# Side-chain preferences of a minibinder against a DNA methyltransferase

The target is methylated-DNA--protein-cysteine methyltransferase from the Terrabacteria group.

Target sequence: MRTWLTVDSPVGPLTLVASAQGLSHVYFSSEEPVLNTATKATHATDSALAHNDQCEDTALTVLNDASRQLAEYFAGNRKSFELLLDVPTPPLTFRSRAQHALRSIPYGTRWTYAQLAQATGSEGAVRAAGSACATNPLPIVVPCHRVVRADGHIGAYRGGPDIKRFLLELEERFIREHTGGNL

Starting minibinder: MSEEEEHYRALLRAVARMPPRDRAFFLSSPPERYRTIQRYYAREAGLDAGALDDEAYDRIFERLKRELARRGL

Folding the sequences together gives this model.
């Protein structure tokens, strides 16, 4: 069973979807979430009343963890996510391997699309790496915003270029605040 | 002080401290987004974001725009 909720953020509402396998989707407000079979999460009290379903409890736990960790991320108190993700394991396609490789990009750093392609095992597959970023089901949590063009322009993003820039500059700002106190 | 005024003052502090691009992003946002951003920062300030409806957040947003423009921000 899949469950979803919407959280407030400094980039607008984010819709989170989870299954018993983990967090499966993050949607920006500009997107239409695919929720056909998913149940809207309610307050923890309402979910507590439905508790004998272990799959529902797992999905709700994942959503609550993701909500908390996203709040911590936007506040500058979290640099990596510790979440159960509902993603292909092992990643057998180029797309899933590229999306997996995104998880290795350190907070506050940037890769080029060529670097992502190389890390995915297919040097030169730059267009396919771009497509993997564009179809990443878990933006922010799986940090496709950290992949930019070789010329330094930020490139396209599922949430639009303004949100991509916001996330990049947010991370840079908090690294400066953490390491130097020179802000 | 009313809840709307309390929220306005907290949100003005938050938005005035934003980096210029983040402030521009907020100020150019459509209603669903700027309402959500305001609720986020109200909660960060310890306020009950649910105490206000969408129309109150729309009024606050227009006040913020005027005040920030007056400050050259």
């Amino acid at each position: 069973m899949r469950t979803w909720l919407t959280v407030d953020s400094p980039v607008g509402p984010l819709t989170l979807v989870a299954s018993a396998q983990g967090l499966s989707h993050v949607y920006f407000s500009s997107e239409e979430p695919v929720l056909n079979t998913a149940t809207k999460a309610t307050h923890a009290t309402d979910s507590a009343l439905a508790h004998n379903d272990q799959c529902e409890d797992t999905a709700l736990t994942v959503l609550n963890d993701a909500s908390r960790q996203l709040a911590e991320y936007f506040a500058g108190n979290r640099k990596s996510f510790e979440l159960l993700l509902d993603v292909p394991t092992p990643p057998l396609t180029f797309r899933s391997r590229a999306q997996h490789a995104l998880r290795s990009i350190p907070y506050g750093t940037r890769w080029t699309y060529a670097q992502l392609a190389q890390a995915t095992g297919s040097e030169g597959a730059v267009r396919a790496a771009g497509s993997a970023c564009a179809t990443n089901p878990l933006p922010i949590v799986v940090p496709c915003h950290r992949v930019v063009r070789a010329d330094g322009h930020i490139g396209a993003y599922r949430g639009g270029p303004d949100i991509k820039r916001f996330l990049l500059e947010l991370e840079e700002r908090f690294i400066r605040e953490h390491t130097g106190g020179n802000l | 002080m009313s809840e709307e005024e309390e929220h306005y003052r907290a949100l003005l502090r938050a938005v005035a401290r934003m980096p210029p691009r983040d402030r521009a992003f907020f100020l150019s946002s459509p209603p669903e987004r700027y309402r959500t951003i305001q609720r986020y920062y109200a909660r960060e300030a310890g306020l009950d974001a649910g105490a206000l409806d969408d129309e109150a957040y729309d009024r606050i947003f227009e006040r913020l725009k005027r005040e920030l423009a007056r400050r050259g921000l």

All structures and binding effects here come from computation, not experiment.

## Helix 2 and helix 3

The starting design is the first template, and the first candidate adds P19Q/R21W/Y41V. Binder P19, in a loop, rests against target R173, R21 in helix 2 pairs with target E169 beside R165, and Y41 in helix 3 touches target P10. Predicted affinity decreases. The binder cannot be placed reliably, so the missing salt bridge is only a possible cause.

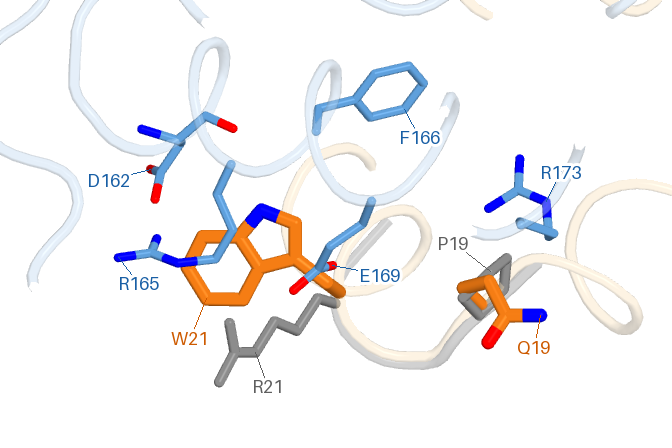
R21W and P19Q overlaid on the template near target R165, E169 and R173, with old side chains gray, new ones orange and target residues blue. Dashes in these pictures mark polar contacts in a single prediction; the text follows the consensus of the predictions, so the two can differ.

D22N/R33E/Y40F alters binder D22, which pairs with target R173 and touches F166, along with R33 and Y40, which together cover the target's D8–G12 loop. It ranks lower, with no dependable binding geometry. Neutralizing one charge or reversing the other may be responsible.

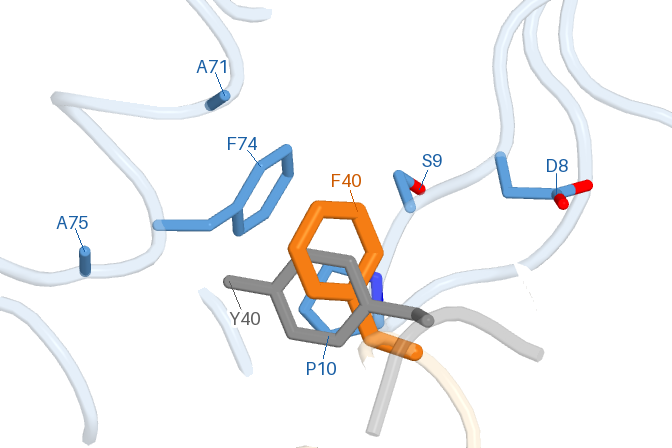
Y40F beside target D8, S9, P10 and F74.

In D22Y/Y40I, the partner of target R173 becomes aromatic, and the ring over target D8, S9 and P10 becomes a branched aliphatic group. The pair is predicted to diminish binding. Its contacts are uncertain, but tyrosine cannot make the salt bridge, and isoleucine offers less surface to the loop.

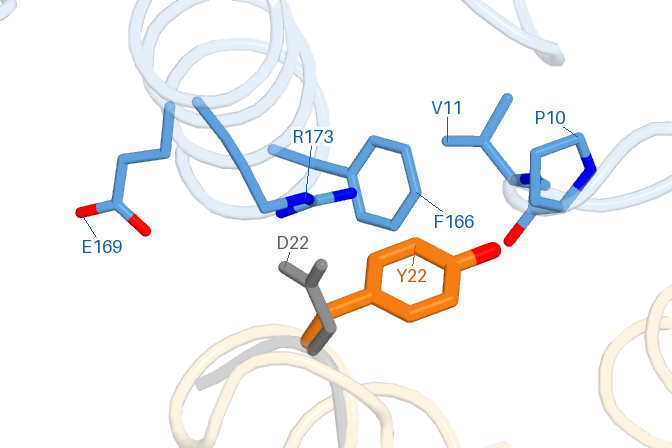
D22Y overlaid on the template near target F166, E169 and R173.

Y40T/Y41F/R43N stays within helix 3, where both tyrosines touch target P10 and R43 pairs with target D8. This candidate ranks lower and has no well-defined placement. Losing the ring at 40 or the charge at 43 could each explain it.

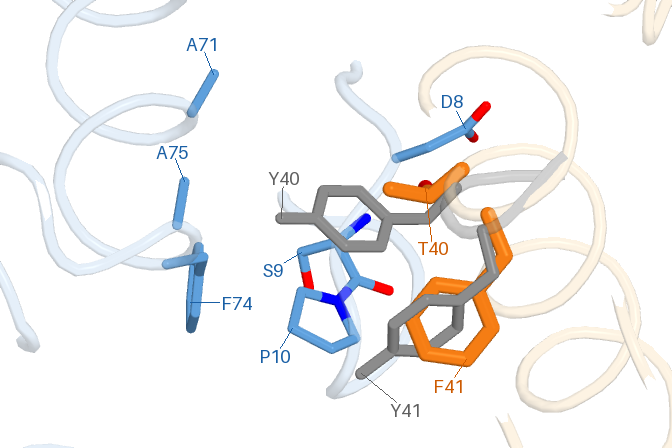
Y40T and Y41F overlaid on the template near target S9, P10 and F74.

R39Y/Y41L/R43K replaces both arginines paired with target D8, plus a tyrosine on target P10. Predicted affinity decreases, and the modelled complex is too uncertain to read. Perhaps one lysine cannot stand in for two arginines.

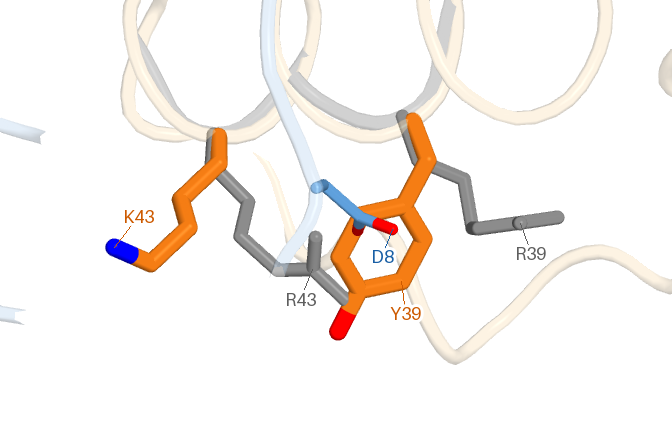
R43K and R39Y overlaid on the template beside target D8.

D22R/T36R/Y41F changes the aspartate facing target R173, the threonine against target D8, G12 and P13, and that same tyrosine. It ranks below the template, which is still the starting design. No trustworthy arrangement emerges, though R22 would plausibly repel target R173 and R36 might crowd the loop.

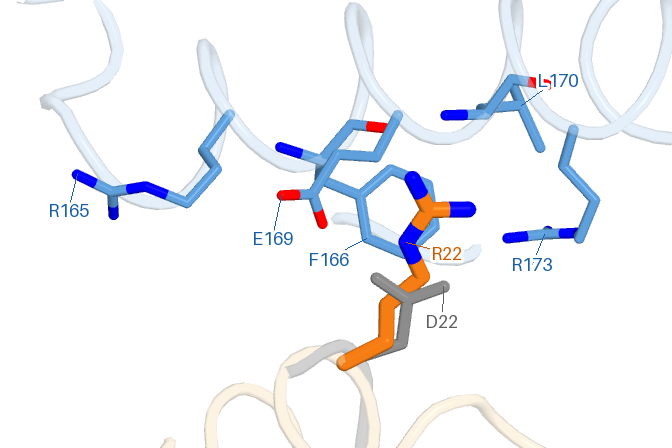
D22R overlaid on the template near target F166, E169 and R173.

## Along the target's D8–P13 loop

E32M/Y40F changes a glutamate lying on target P13 and the tyrosine over target D8, S9 and P10. Predicted affinity increases sharply, and this becomes the template. M32 keeps the proline contact, F40 keeps the loop and also reaches target F74, and binder R39 now nestles against its partner, target D8. Both substitutions remove polar groups near nonpolar surfaces, which probably makes burial cheaper. Neither can take sole credit, and Y40F did not rescue the earlier candidate that contained it.

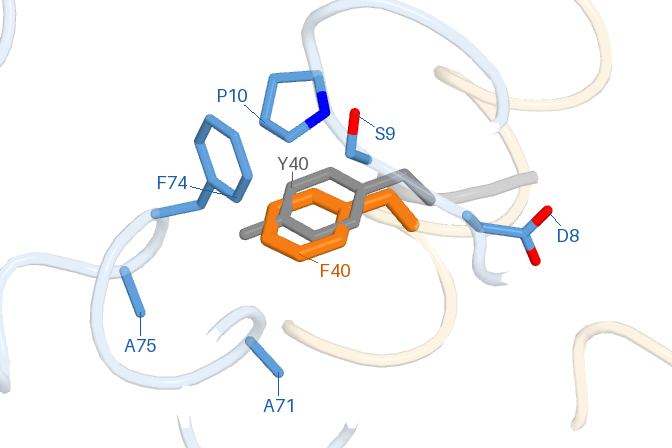
Y40F with target D8, S9, P10, A71 and F74.

Next, P19E/M32K/I37Y replaces residues touching target R173, P13 and P10, respectively. It ranks far lower, and the binder no longer has a convincing position. A charge at 32 and a bulky ring at 37 may fit poorly against the two prolines, while losing binder P19 could loosen its loop.

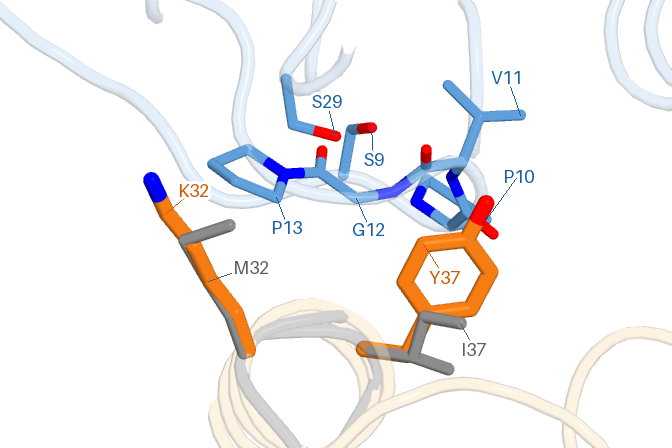
I37Y and M32K overlaid on the template near target P10 and P13.

V15A/R17A/T36S trims two helix 1 residues that make no lasting target contact, and the threonine against target D8, G12 and P13. The set is predicted to boost binding greatly, and all three substitutions join the template. S36 retains that packing while hydrogen bonding to target D8 and the backbone of target S9, and F40 gains target A71. Dropping the methyl group may let the hydroxyl orient better, although indirect help from the alanines cannot be excluded.

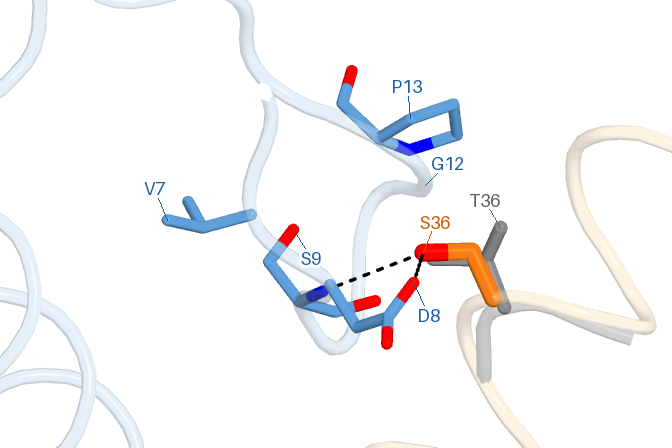
T36S beside target D8, S9, G12 and P13.

## The interface arginines and their neighbours

R21Y/R39Y/Y41F replaces the arginines paired with target E169 and D8, and the tyrosine on target P10. Predicted affinity decreases steeply. The binder shifts, none of the new rings holds a consistent contact, and F40 leaves target F74. The two salt bridges probably help keep the helices in register.

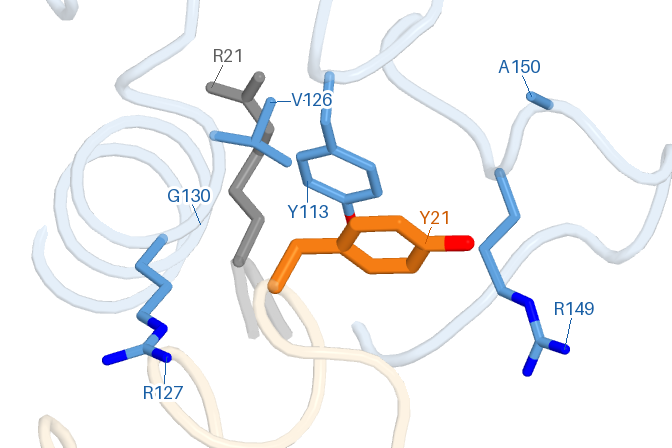
R21Y, with the two binders superposed, near target Y113, R127 and R149.

R33K/I37V changes the arginine lying on target V11 and G12 and shortens the isoleucine on target P10. The ranking is essentially unchanged, so the template stays. K33 touches only target G12, while V37 still reaches the proline, suggesting that both positions tolerate a similar, slightly smaller residue.

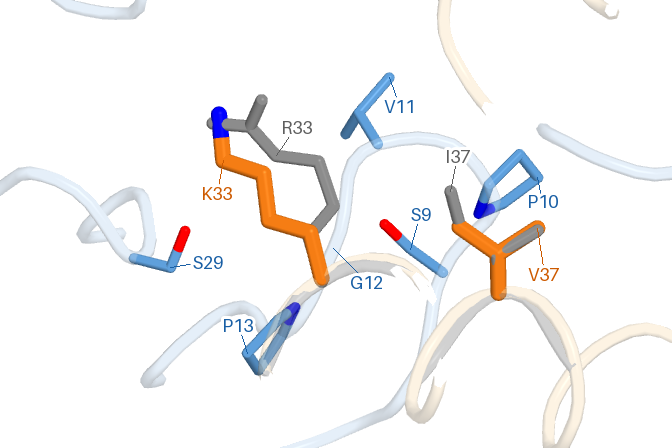
R33K and I37V beside target P10, V11 and G12.

With I37M/R43A/E44D, the affected contacts are I37 on target P10, the R43 salt bridge to target D8, and a glancing touch of E44 on target A75. The candidate ranks much lower. M37 and D44 keep their predecessors' contacts, and binder F25 adds target F166, but A43 holds nothing. The lost salt bridge is the likeliest cause, though it is not tested alone.

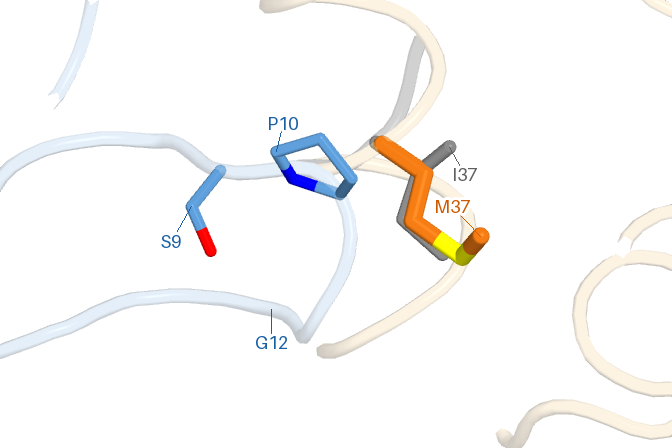
I37M beside target S9, P10 and G12.

## Helix 3 between target D8 and F74

P19W/R33N/F40L changes the proline on target R173, the arginine on target V11 and G12, and the ring spanning target D8–P10, A71 and F74. It is predicted to diminish binding substantially. W19 still meets target R173, and N33 trades target V11 for a hydrogen bond to target S29. L40 reaches only target S9 and P10, and binder Y41 loses that proline. Leucine seems too small to span the gap from loop to helix.

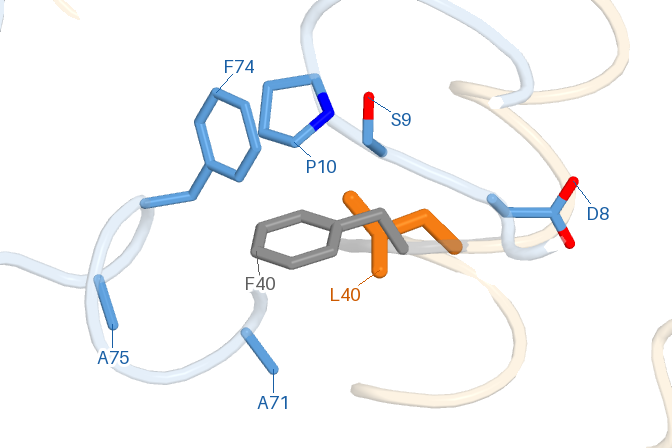
F40L with target S9, P10, A71 and F74.

S36H/R39Y replaces the serine hydrogen bonded to target D8 and S9 and an arginine paired with target D8. Predicted affinity decreases. H36 still bonds to the aspartate but loses the backbone hydrogen bond, Y39 touches the aspartate without a salt bridge, and F40 loses target A71. The rings apparently preserve contact while giving up useful polar interactions.

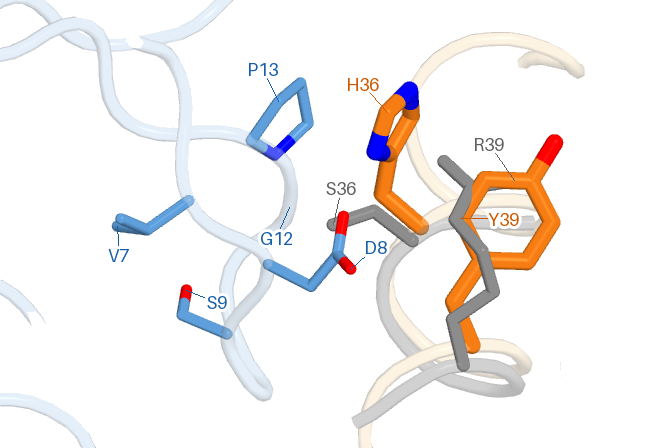
S36H and R39Y beside target D8, S9, G12 and P13.

R21Q/F40T removes the charge paired with target E169 and the ring linking the target's loop to its A71 and F74. This ranks far lower. Q21 only grazes the glutamate. T40 hydrogen bonds to the backbone of target S9 but misses the helix, and binder Y41 loses target P10. New contacts from F25 to target F166 and from R33 to target D162, the latter a salt bridge, appear unable to offset those losses.

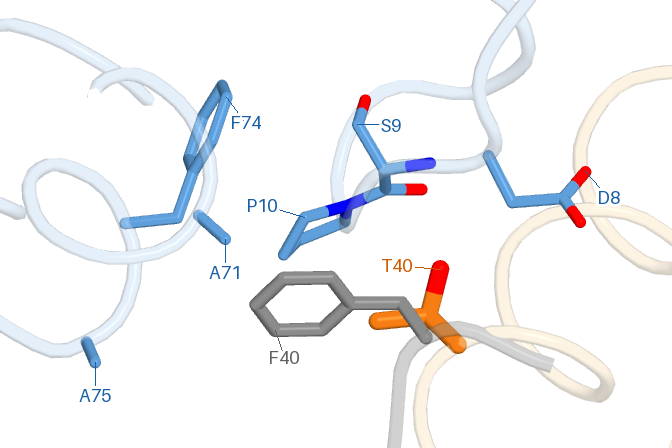
F40T with target S9, P10, A71 and F74.

A15V/F40W restores valine at a position without stable target contact and enlarges the ring lying on target D8–P10, A71 and F74. Predicted affinity holds about level, and the template is retained. V15 stays clear of the target, W40 keeps the ring's contacts and adds target A75, and binder R33 loses target V11 and G12. There seems to be room for a larger ring, with its gain perhaps cancelled elsewhere.

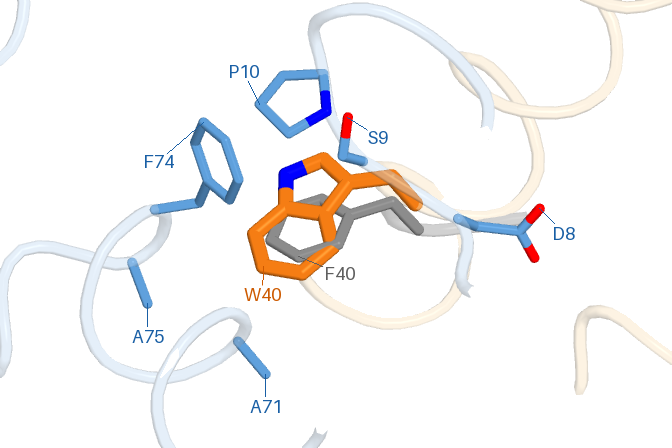
F40W with target P10, A71, F74 and A75.

## The interface as a whole

The best design carries V15A/R17A/E32M/T36S/Y40F. It ranks far higher than the start, and its interface is predicted with confidence.

Final sequence: MSEEEEHYRALLRAAAAMPPRDRAFFLSSPPMRYRSIQRFYAREAGLDAGALDDEAYDRIFERLKRELARRGL

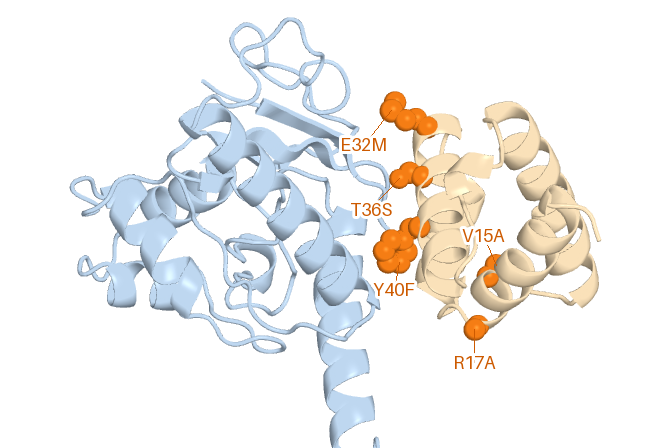
The final complex, with the target pale blue, the binder pale orange and side chains that differ from the start as orange spheres.

The predictions favor a binder whose helix 3 follows the target's D8–P13 loop closely. Binder position 40 suits a large, mostly nonpolar ring, phenylalanine or tryptophan, that reaches from the loop to target A71 and F74. Position 36 suits serine, small and able to hydrogen bond to target D8 and the S9 backbone. Methionine at 32 covers target P13, while isoleucine or valine at 37 and tyrosine at 41 cover target P10. Binder F25, never varied, rests on target V11, D162 and I163.

Around that core, the favored designs keep complementary charges: R39 and R43 for target D8, R21 for target E169, and D22 for target R173. The predictions argue against removing those salt bridges, shrinking position 40, or putting bulk at 36 or charge at 32. Because every candidate combines substitutions, each of these single-position preferences remains an inference.